# Designing a minibinder against a GntR family regulator

The target is a GntR family transcriptional regulator from Bacilli.

Target sequence: MSEMFNQREPVYLQVVRNFKEKVASGELQPGEEMPSRRELANTLGINPNTVQRAFKRMEEENLLYTEGNMPSRVTEDQSILGQVRSELMLDAVEHFIAAVKPIGVTLKEIQDKVEEQYLLEASQNGGDNE

Starting binder: MPGVDISGLDEFEKKLAEDYYKEMEKLMEEGLKKPDFTLDEFLDIDDKVMKKVKKKYKEELKSEENKNKLFDVAILVFAYFEKIFDKYIEELAQ

This is the structural model for those sequences.
Amino acid sequence: MSEMFNQREPVYLQVVRNFKEKVASGELQPGEEMPSRRELANTLGINPNTVQRAFKRMEEENLLYTEGNMPSRVTEDQSILGQVRSELMLDAVEHFIAAVKPIGVTLKEIQDKVEEQYLLEASQNGGDNE
Amino acid sequence: MPGVDISGLDEFEKKLAEDYYKEMEKLMEEGLKKPDFTLDEFLDIDDKVMKKVKKKYKEELKSEENKNKLFDVAILVFAYFEKIFDKYIEELAQ
Repeated sequence: MSEMFNQREPVYLQVVRNFKEKVASGELQPGEEMPSRRELANTLGINPNTVQRAFKRMEEENLLYTEGNMPSRVTEDQSILGQVRSELMLDAVEHFIAAVKPIGVTLKEIQDKVEEQYLLEASQNGGDNE
Repeated sequence: MPGVDISGLDEFEKKLAEDYYKEMEKLMEEGLKKPDFTLDEFLDIDDKVMKKVKKKYKEELKSEENKNKLFDVAILVFAYFEKIFDKYIEELAQ
């Protein structure tokens, strides 16, 4: 659950990313009904009008669908869902690379550290009960 | 408040709406003069207005009921200025 918004990005875009993350993780299911503007604003502690603009952006990106009777629901389009997952992974990689390249780490150091931390966190969390 | 229907609001909500509208109108006037007024700037204006109204009514807004009233008013007033903003954007695209 997102608890804090950074000051480098517009808040409404961070709301969109948080929903994309929930969709990618399965916390929000395809076809699931979205909370109201007011409900989400109260939960996140932000301006309800910022939430409205985030919803508008998600509609523009086809993350929400309005088939037949205009319900605010998460898309069921598997192509869009696949694109969301790929986008989130690429964004994380780009952010990581931008952070580490200036300190001169090598690709091999990056690969080794990523593998180490991924495996360590998987064993510590134990919650990946597939 | 042209374009904003306040007939169903109680007295506190009417005061909130008047203050919110007036501040929005003032700041939007400056934004709309710009050739490159953006969605981010529009949302920043709304956040500034919300913050200013919250500061003015700090004591009244300690109750959850009054916080919800502010959110309802903010949604109502914003809807009017959003139409103005959307028209501005549409005209720039022409």

All structures here are computed, so every effect on binding is a prediction, not a measurement.

## F12L, L43M, M50F and I75E

Suppose the binder carried F12L, L43M, M50F and I75E. Would its predicted binding be poorer? No, better. In binder helix 2, Phe50 rests against target Ile46, Asn47 and Pro48, where methionine made little contact, while Met43 keeps leucine's place against target Tyr12 and Arg53. In helix 3, Glu75 trades contact with target Arg37 for a salt bridge to Arg38. Position 12 stays off the interface. No substitution can be credited alone, but this mutant becomes the template, the design that later mutants build on and are compared with.

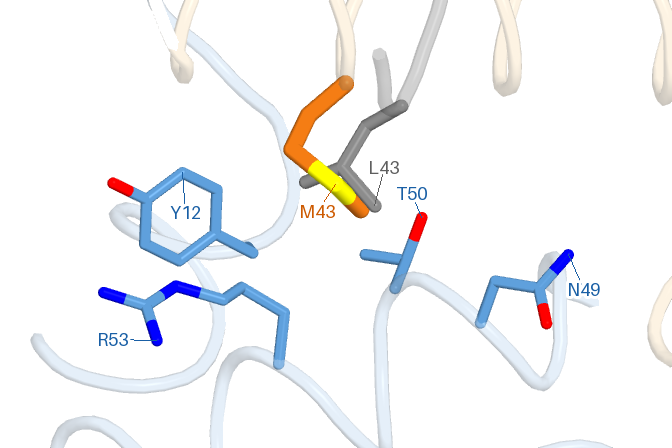
L43M near target Tyr12 and Arg53, with the old side chain gray, the new one orange and target residues blue. Here and below, any dashes link polar atoms that lie close in one sampled model; the text goes by what most predictions agree on, which may be fewer bonds.

## D46E, F71L, A74I and E75V

After D46E, F71L, A74I and E75V, how well is the binder expected to bind? Far less well. Binder Phe71 spanned target Arg38, Ala41, Asn42 and Pro48, but leucine reaches only Pro48, and Val75 cannot form a salt bridge. Glu46 still hydrogen-bonds to target Asn47 and Asn49, and Ile74 adds contact with Pro48, evidently without compensating.

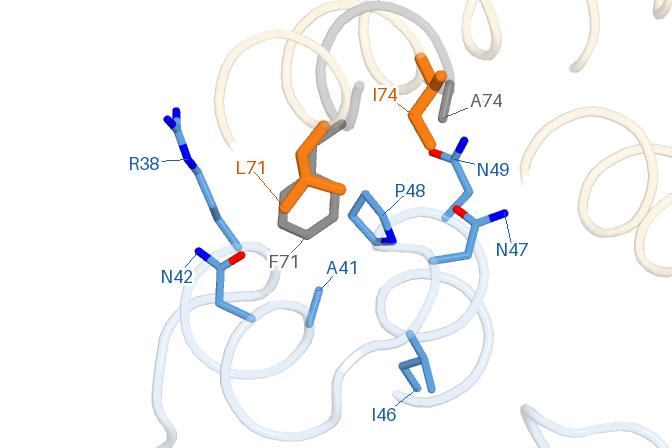
F71L and A74I near target Arg38, Pro48 and Asn49.

## Y20K, D44P, D47E and F50A

Is predicted binding worse or better with Y20K, D44P, D47E and F50A? Much worse, and no reliable binding position emerges. Alanine removes the ring that covered target Ile46 to Pro48, proline may distort binder helix 2, and Glu47 may be too long for aspartate's hydrogen bonds to target Asn47 and Thr50. Binder Tyr20 had only marginal contact to lose.

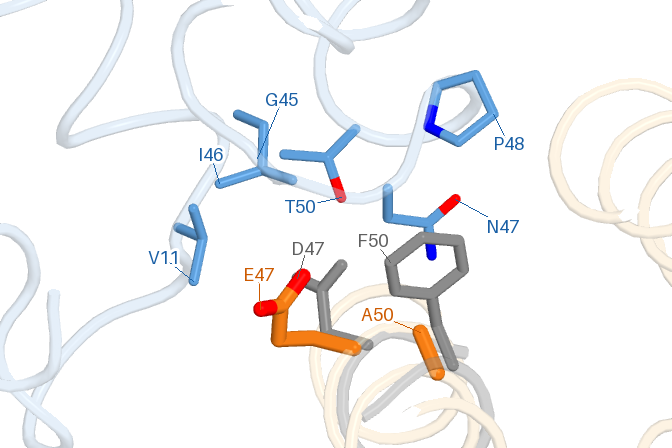
D47E and F50A, overlaid on the template's pose, near target Asn47 and Thr50.

## D47F, N68I, F71N and A74S

Assume D47F, N68I, F71N and A74S were introduced. Is binding predicted to drop? Yes, steeply, leaving no trustworthy complex. Phe47 cannot make aspartate's side-chain hydrogen bonds, and the binder also gives up its ring at 71. Positions 68 and 74 offered only a faint touch on target Arg38 and a backbone bond to Asn49. The causes cannot be separated here.

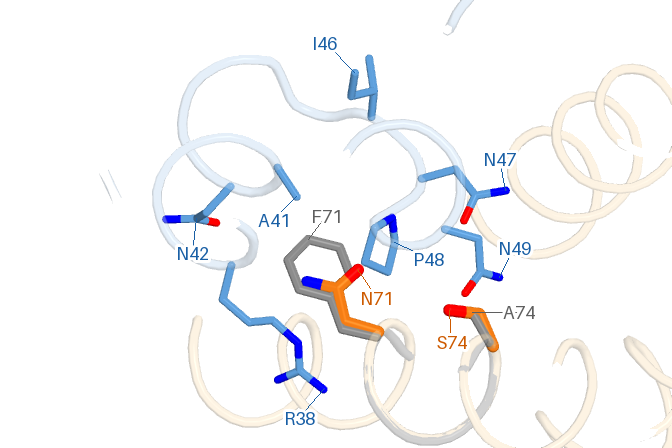
F71N and A74S, overlaid on the template's pose, near target Asn42 and Asn49.

## D40Y

Suppose D40Y were present. Would the modelled binding be poorer? Yes, far poorer. Binder Tyr40 lies against target Pro10, Tyr12 and Leu13, but aspartate's hydrogen bond to Tyr12 is gone. That bond, or the small acidic side chain itself, seems worth more than added surface.

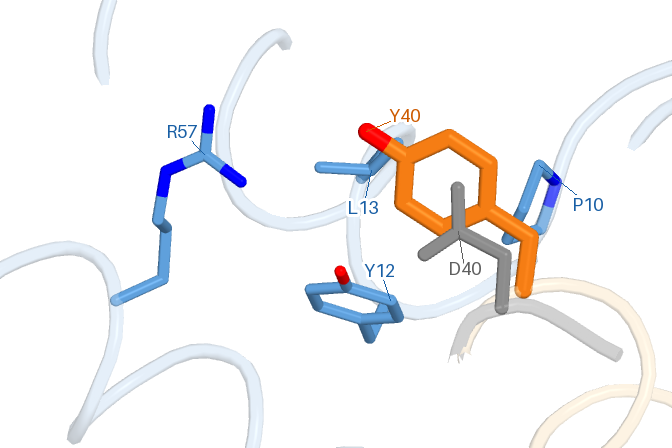
D40Y near target Pro10, Tyr12 and Leu13.

## L12F, D46N, F50Q and E75M

After L12F, D46N, F50Q and E75M, how does predicted binding fare? Far worse, with no dependable placement on the target. L12F merely restores a residue outside the interface. The others remove the binder's Phe50 ring and the charges that faced target Asn47, Asn49 and Arg38, and any of these losses could contribute.

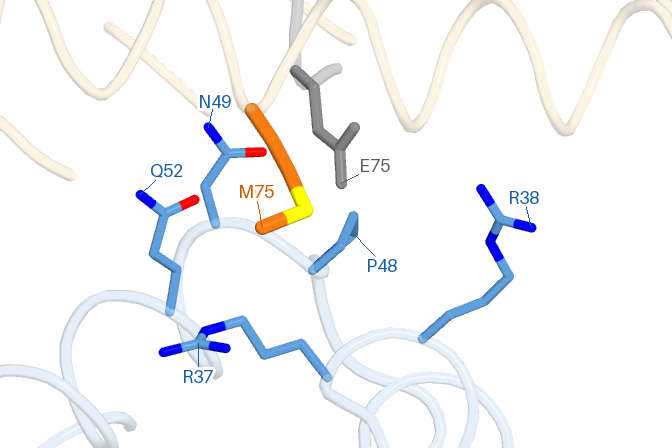
E75M near target Arg38 and Pro48.

## F71D

Is computed binding worse or better with F71D? Much worse. An acid beside target Arg38 looks attractive, yet Asp71 only grazes it and abandons Ala41, Asn42 and Pro48. The binder shifts, and its Phe50 and Lys54 lose hold of target Ile46 and Gly45. A short, charged side chain apparently suits this partly nonpolar patch poorly.

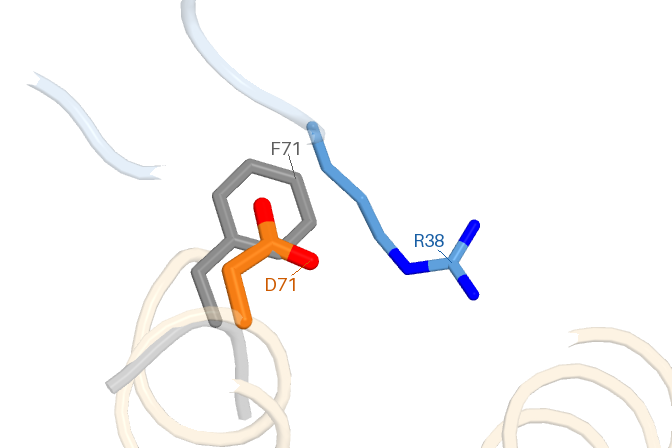
F71D near target Arg38, with the earlier binder overlaid on the mutant's pose.

## F78W

Assume F78W were introduced. Is binding predicted to fall? Yes, sharply. Either ring, on binder helix 3, leans on target Asn49, and binder Ala74 even gains contact with Pro48. The contacts do not explain the drop, though tryptophan may simply be too bulky.

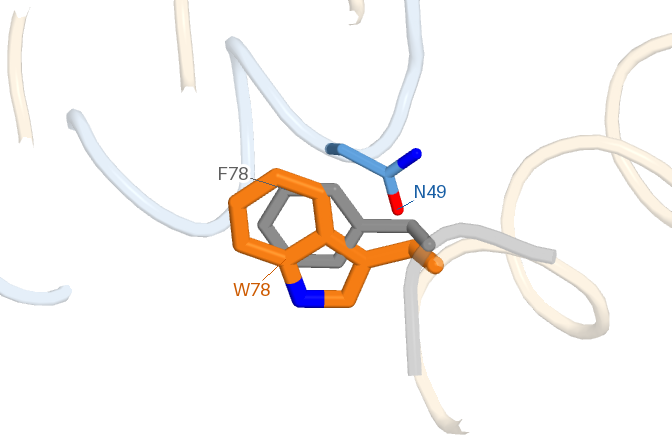
F78W beside target Asn49.

## E75I

Suppose E75I restored the original isoleucine. Would predicted binding be poorer? No, about as good as before, and the template stays. The salt bridge to target Arg38 disappears, as does binder Lys54's bond to Gly45, but Ile75 still covers target Pro48. The charge here appears dispensable.

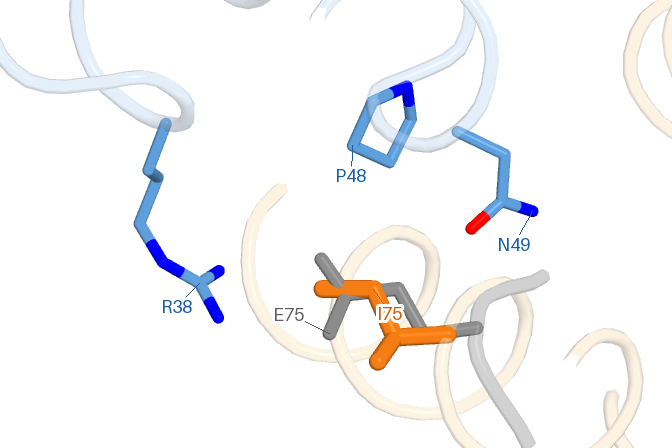
E75I near target Arg38 and Pro48.

## E75D

After E75D, how well is the binder expected to bind? Far less well. The shorter Asp75 keeps the salt bridge to target Arg38 but leaves Pro48, and binder Phe71 slips off Ala41. Together with the isoleucine result, this suggests that covering Pro48 matters more than pairing charges.

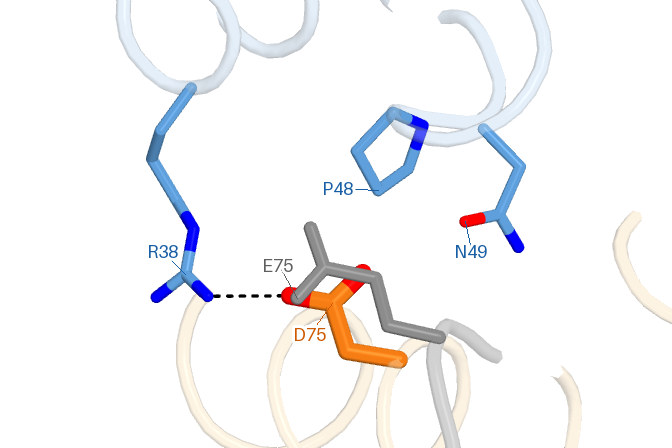
E75D near target Arg38 and Pro48.

## M43Y

Is predicted binding worse or better with M43Y? Neither, so methionine stays. Tyr43 keeps contact with target Arg53 but not Tyr12, while binder Asp40 exchanges its Pro10 contact for a salt bridge to Arg53. Gains and losses seem to balance.

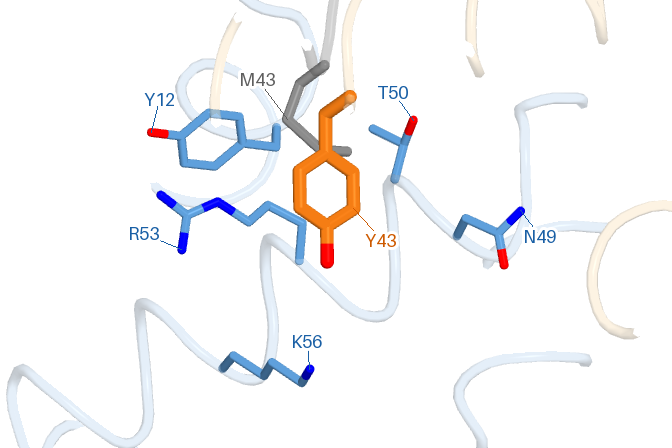
M43Y near target Tyr12 and Arg53.

## M43P

Assume M43P were introduced. Is binding predicted to drop? Yes, heavily. Like tyrosine, proline touches target Arg53 and misses Tyr12, but now its neighbors suffer more: binder Leu39 leaves Arg53, and Asp40 loses both Pro10 and its bond to Tyr12. Lacking a backbone NH, proline probably distorts helix 2, outweighing a new bond from binder Tyr20 to target Asn47.

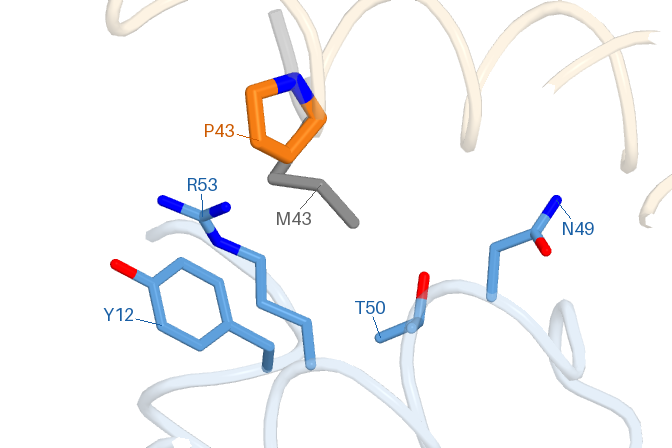
M43P near target Tyr12 and Arg53.

## D44E

Suppose D44E were present. Would the modelled binding be poorer? No, about the same, and the substitution is not kept. Glu44 settles against target Pro10, which aspartate only brushed, but that contact alone seems to add little.

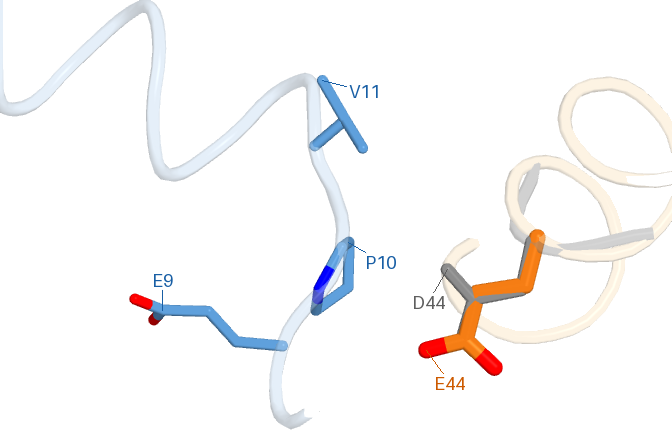
D44E near target Glu9 and Pro10.

## D46L, D47R, K54Q and D72W

After D46L, D47R, K54Q and D72W, how does predicted binding fare? Far worse, and no credible complex forms. The replaced binder residues all made polar links: Asp46 and Asp47 around target Asn47, Lys54 to the Gly45 backbone, and Asp72 to Arg38. Removing so much of this network together probably leaves the binder unanchored.

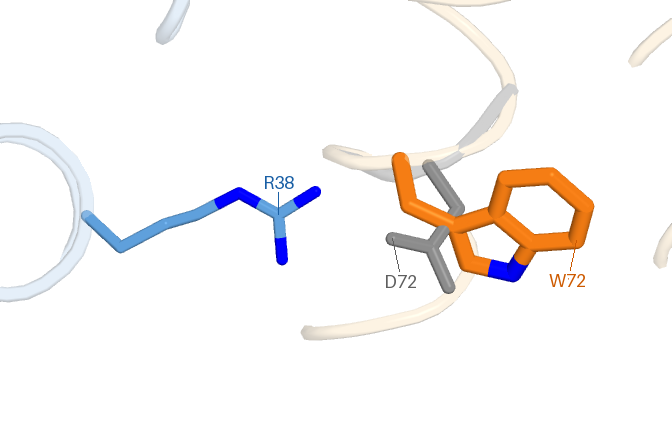
D72W, overlaid on the template's pose, beside target Arg38.

## D44M

Is predicted binding worse or better with D44M? Better, and this mutant becomes the template. Met44 stretches along target loop residues Arg8, Glu9 and Pro10. Nearby, binder Asp47 switches a hydrogen bond from target Asn47 to the Val11 backbone. Since glutamate gave no gain, the benefit likely comes from a long, uncharged side chain that can lie beside Glu9 without repulsion.

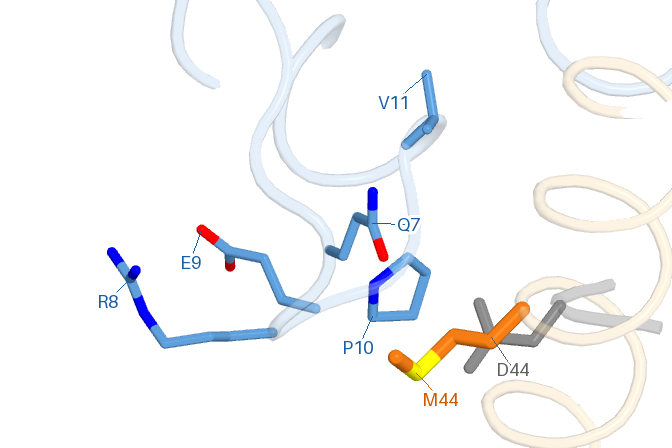
D44M near target Arg8, Glu9 and Pro10.

## F71N

Assume F71N alone were introduced. Is binding predicted to drop? No, it stays level, and the template keeps Phe71. Asn71 retains contact with target Arg38 and Pro48 and hydrogen-bonds to Asn42, as binder Glu64 lets go of that residue. So a ring is not essential, at least on this template: a neutral amide seems to hold the patch where aspartate did not.

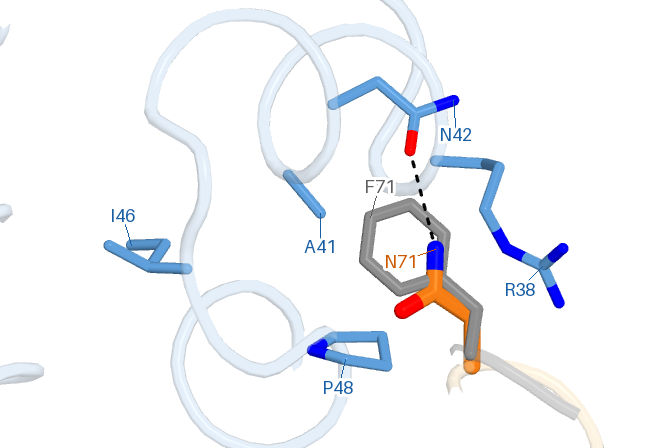
F71N near target Arg38, Asn42 and Pro48.

## K22N, T38S, D46S and N68D

Suppose K22N, T38S, D46S and N68D were present. Would predicted binding be poorer? No, about as good, and none is kept. Binder positions 22 and 38 have no lasting target contact, and Asp68 stays at the fringe of target Arg38. Ser46 still hydrogen-bonds to target Asn47, suggesting that the bond matters more than the charge.

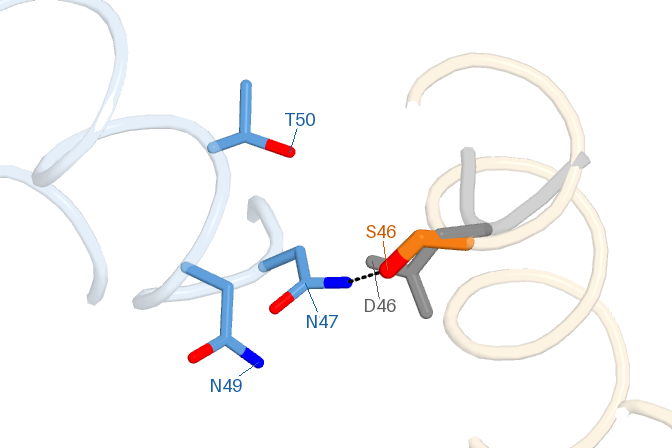
D46S near target Asn47 and Asn49.

## N68E

After N68E, how well is the binder expected to bind? About as well as before, so the template stands. Glu68 forms a salt bridge to target Arg38, while binder Glu64 loses its bond to Asn42. With binder Asp72 and Glu75 already engaging that arginine, another acid may be redundant.

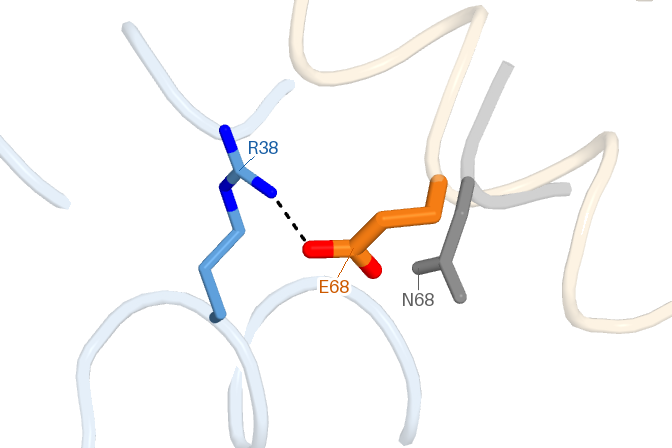
N68E beside target Arg38.

## What this target wants from a binder

The best design carries F12L, L43M, D44M, M50F and I75E. It is predicted to bind far better than the starting binder, through a confidently modelled interface.

Final binder: MPGVDISGLDELEKKLAEDYYKEMEKLMEEGLKKPDFTLDEFMMIDDKVFKKVKKKYKEELKSEENKNKLFDVAELVFAYFEKIFDKYIEELAQ

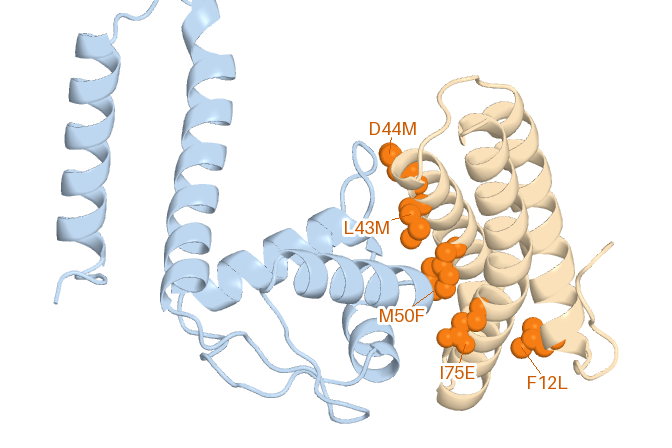
The final complex, with the target pale blue, the binder pale orange and side chains that differ from the start as orange spheres.

On binder helix 2, the predictions favor aspartate at 40 bonding to target Tyr12, methionine or tyrosine at 43 against Arg53, and a long, uncharged side chain at 44 along Arg8 to Pro10. The best design also holds the target's Gly45 to Thr50 stretch with a small hydrogen-bonding residue at 46, Asp47, Phe50 and Lys54, though these were only changed in groups.

On helix 3, they favor phenylalanine or asparagine at 71, and glutamate or isoleucine at 75, all of which reach target Pro48. Phenylalanine suits 78, against Asn49. Binder Asp72 and Glu82 pair with target Arg38 and Arg53, but extra salt bridges bring no clear predicted gain.

The predictions argue against proline within helix 2, oversized rings at 40 or 78, aspartate at 71 or 75, and stripping several polar anchors at once.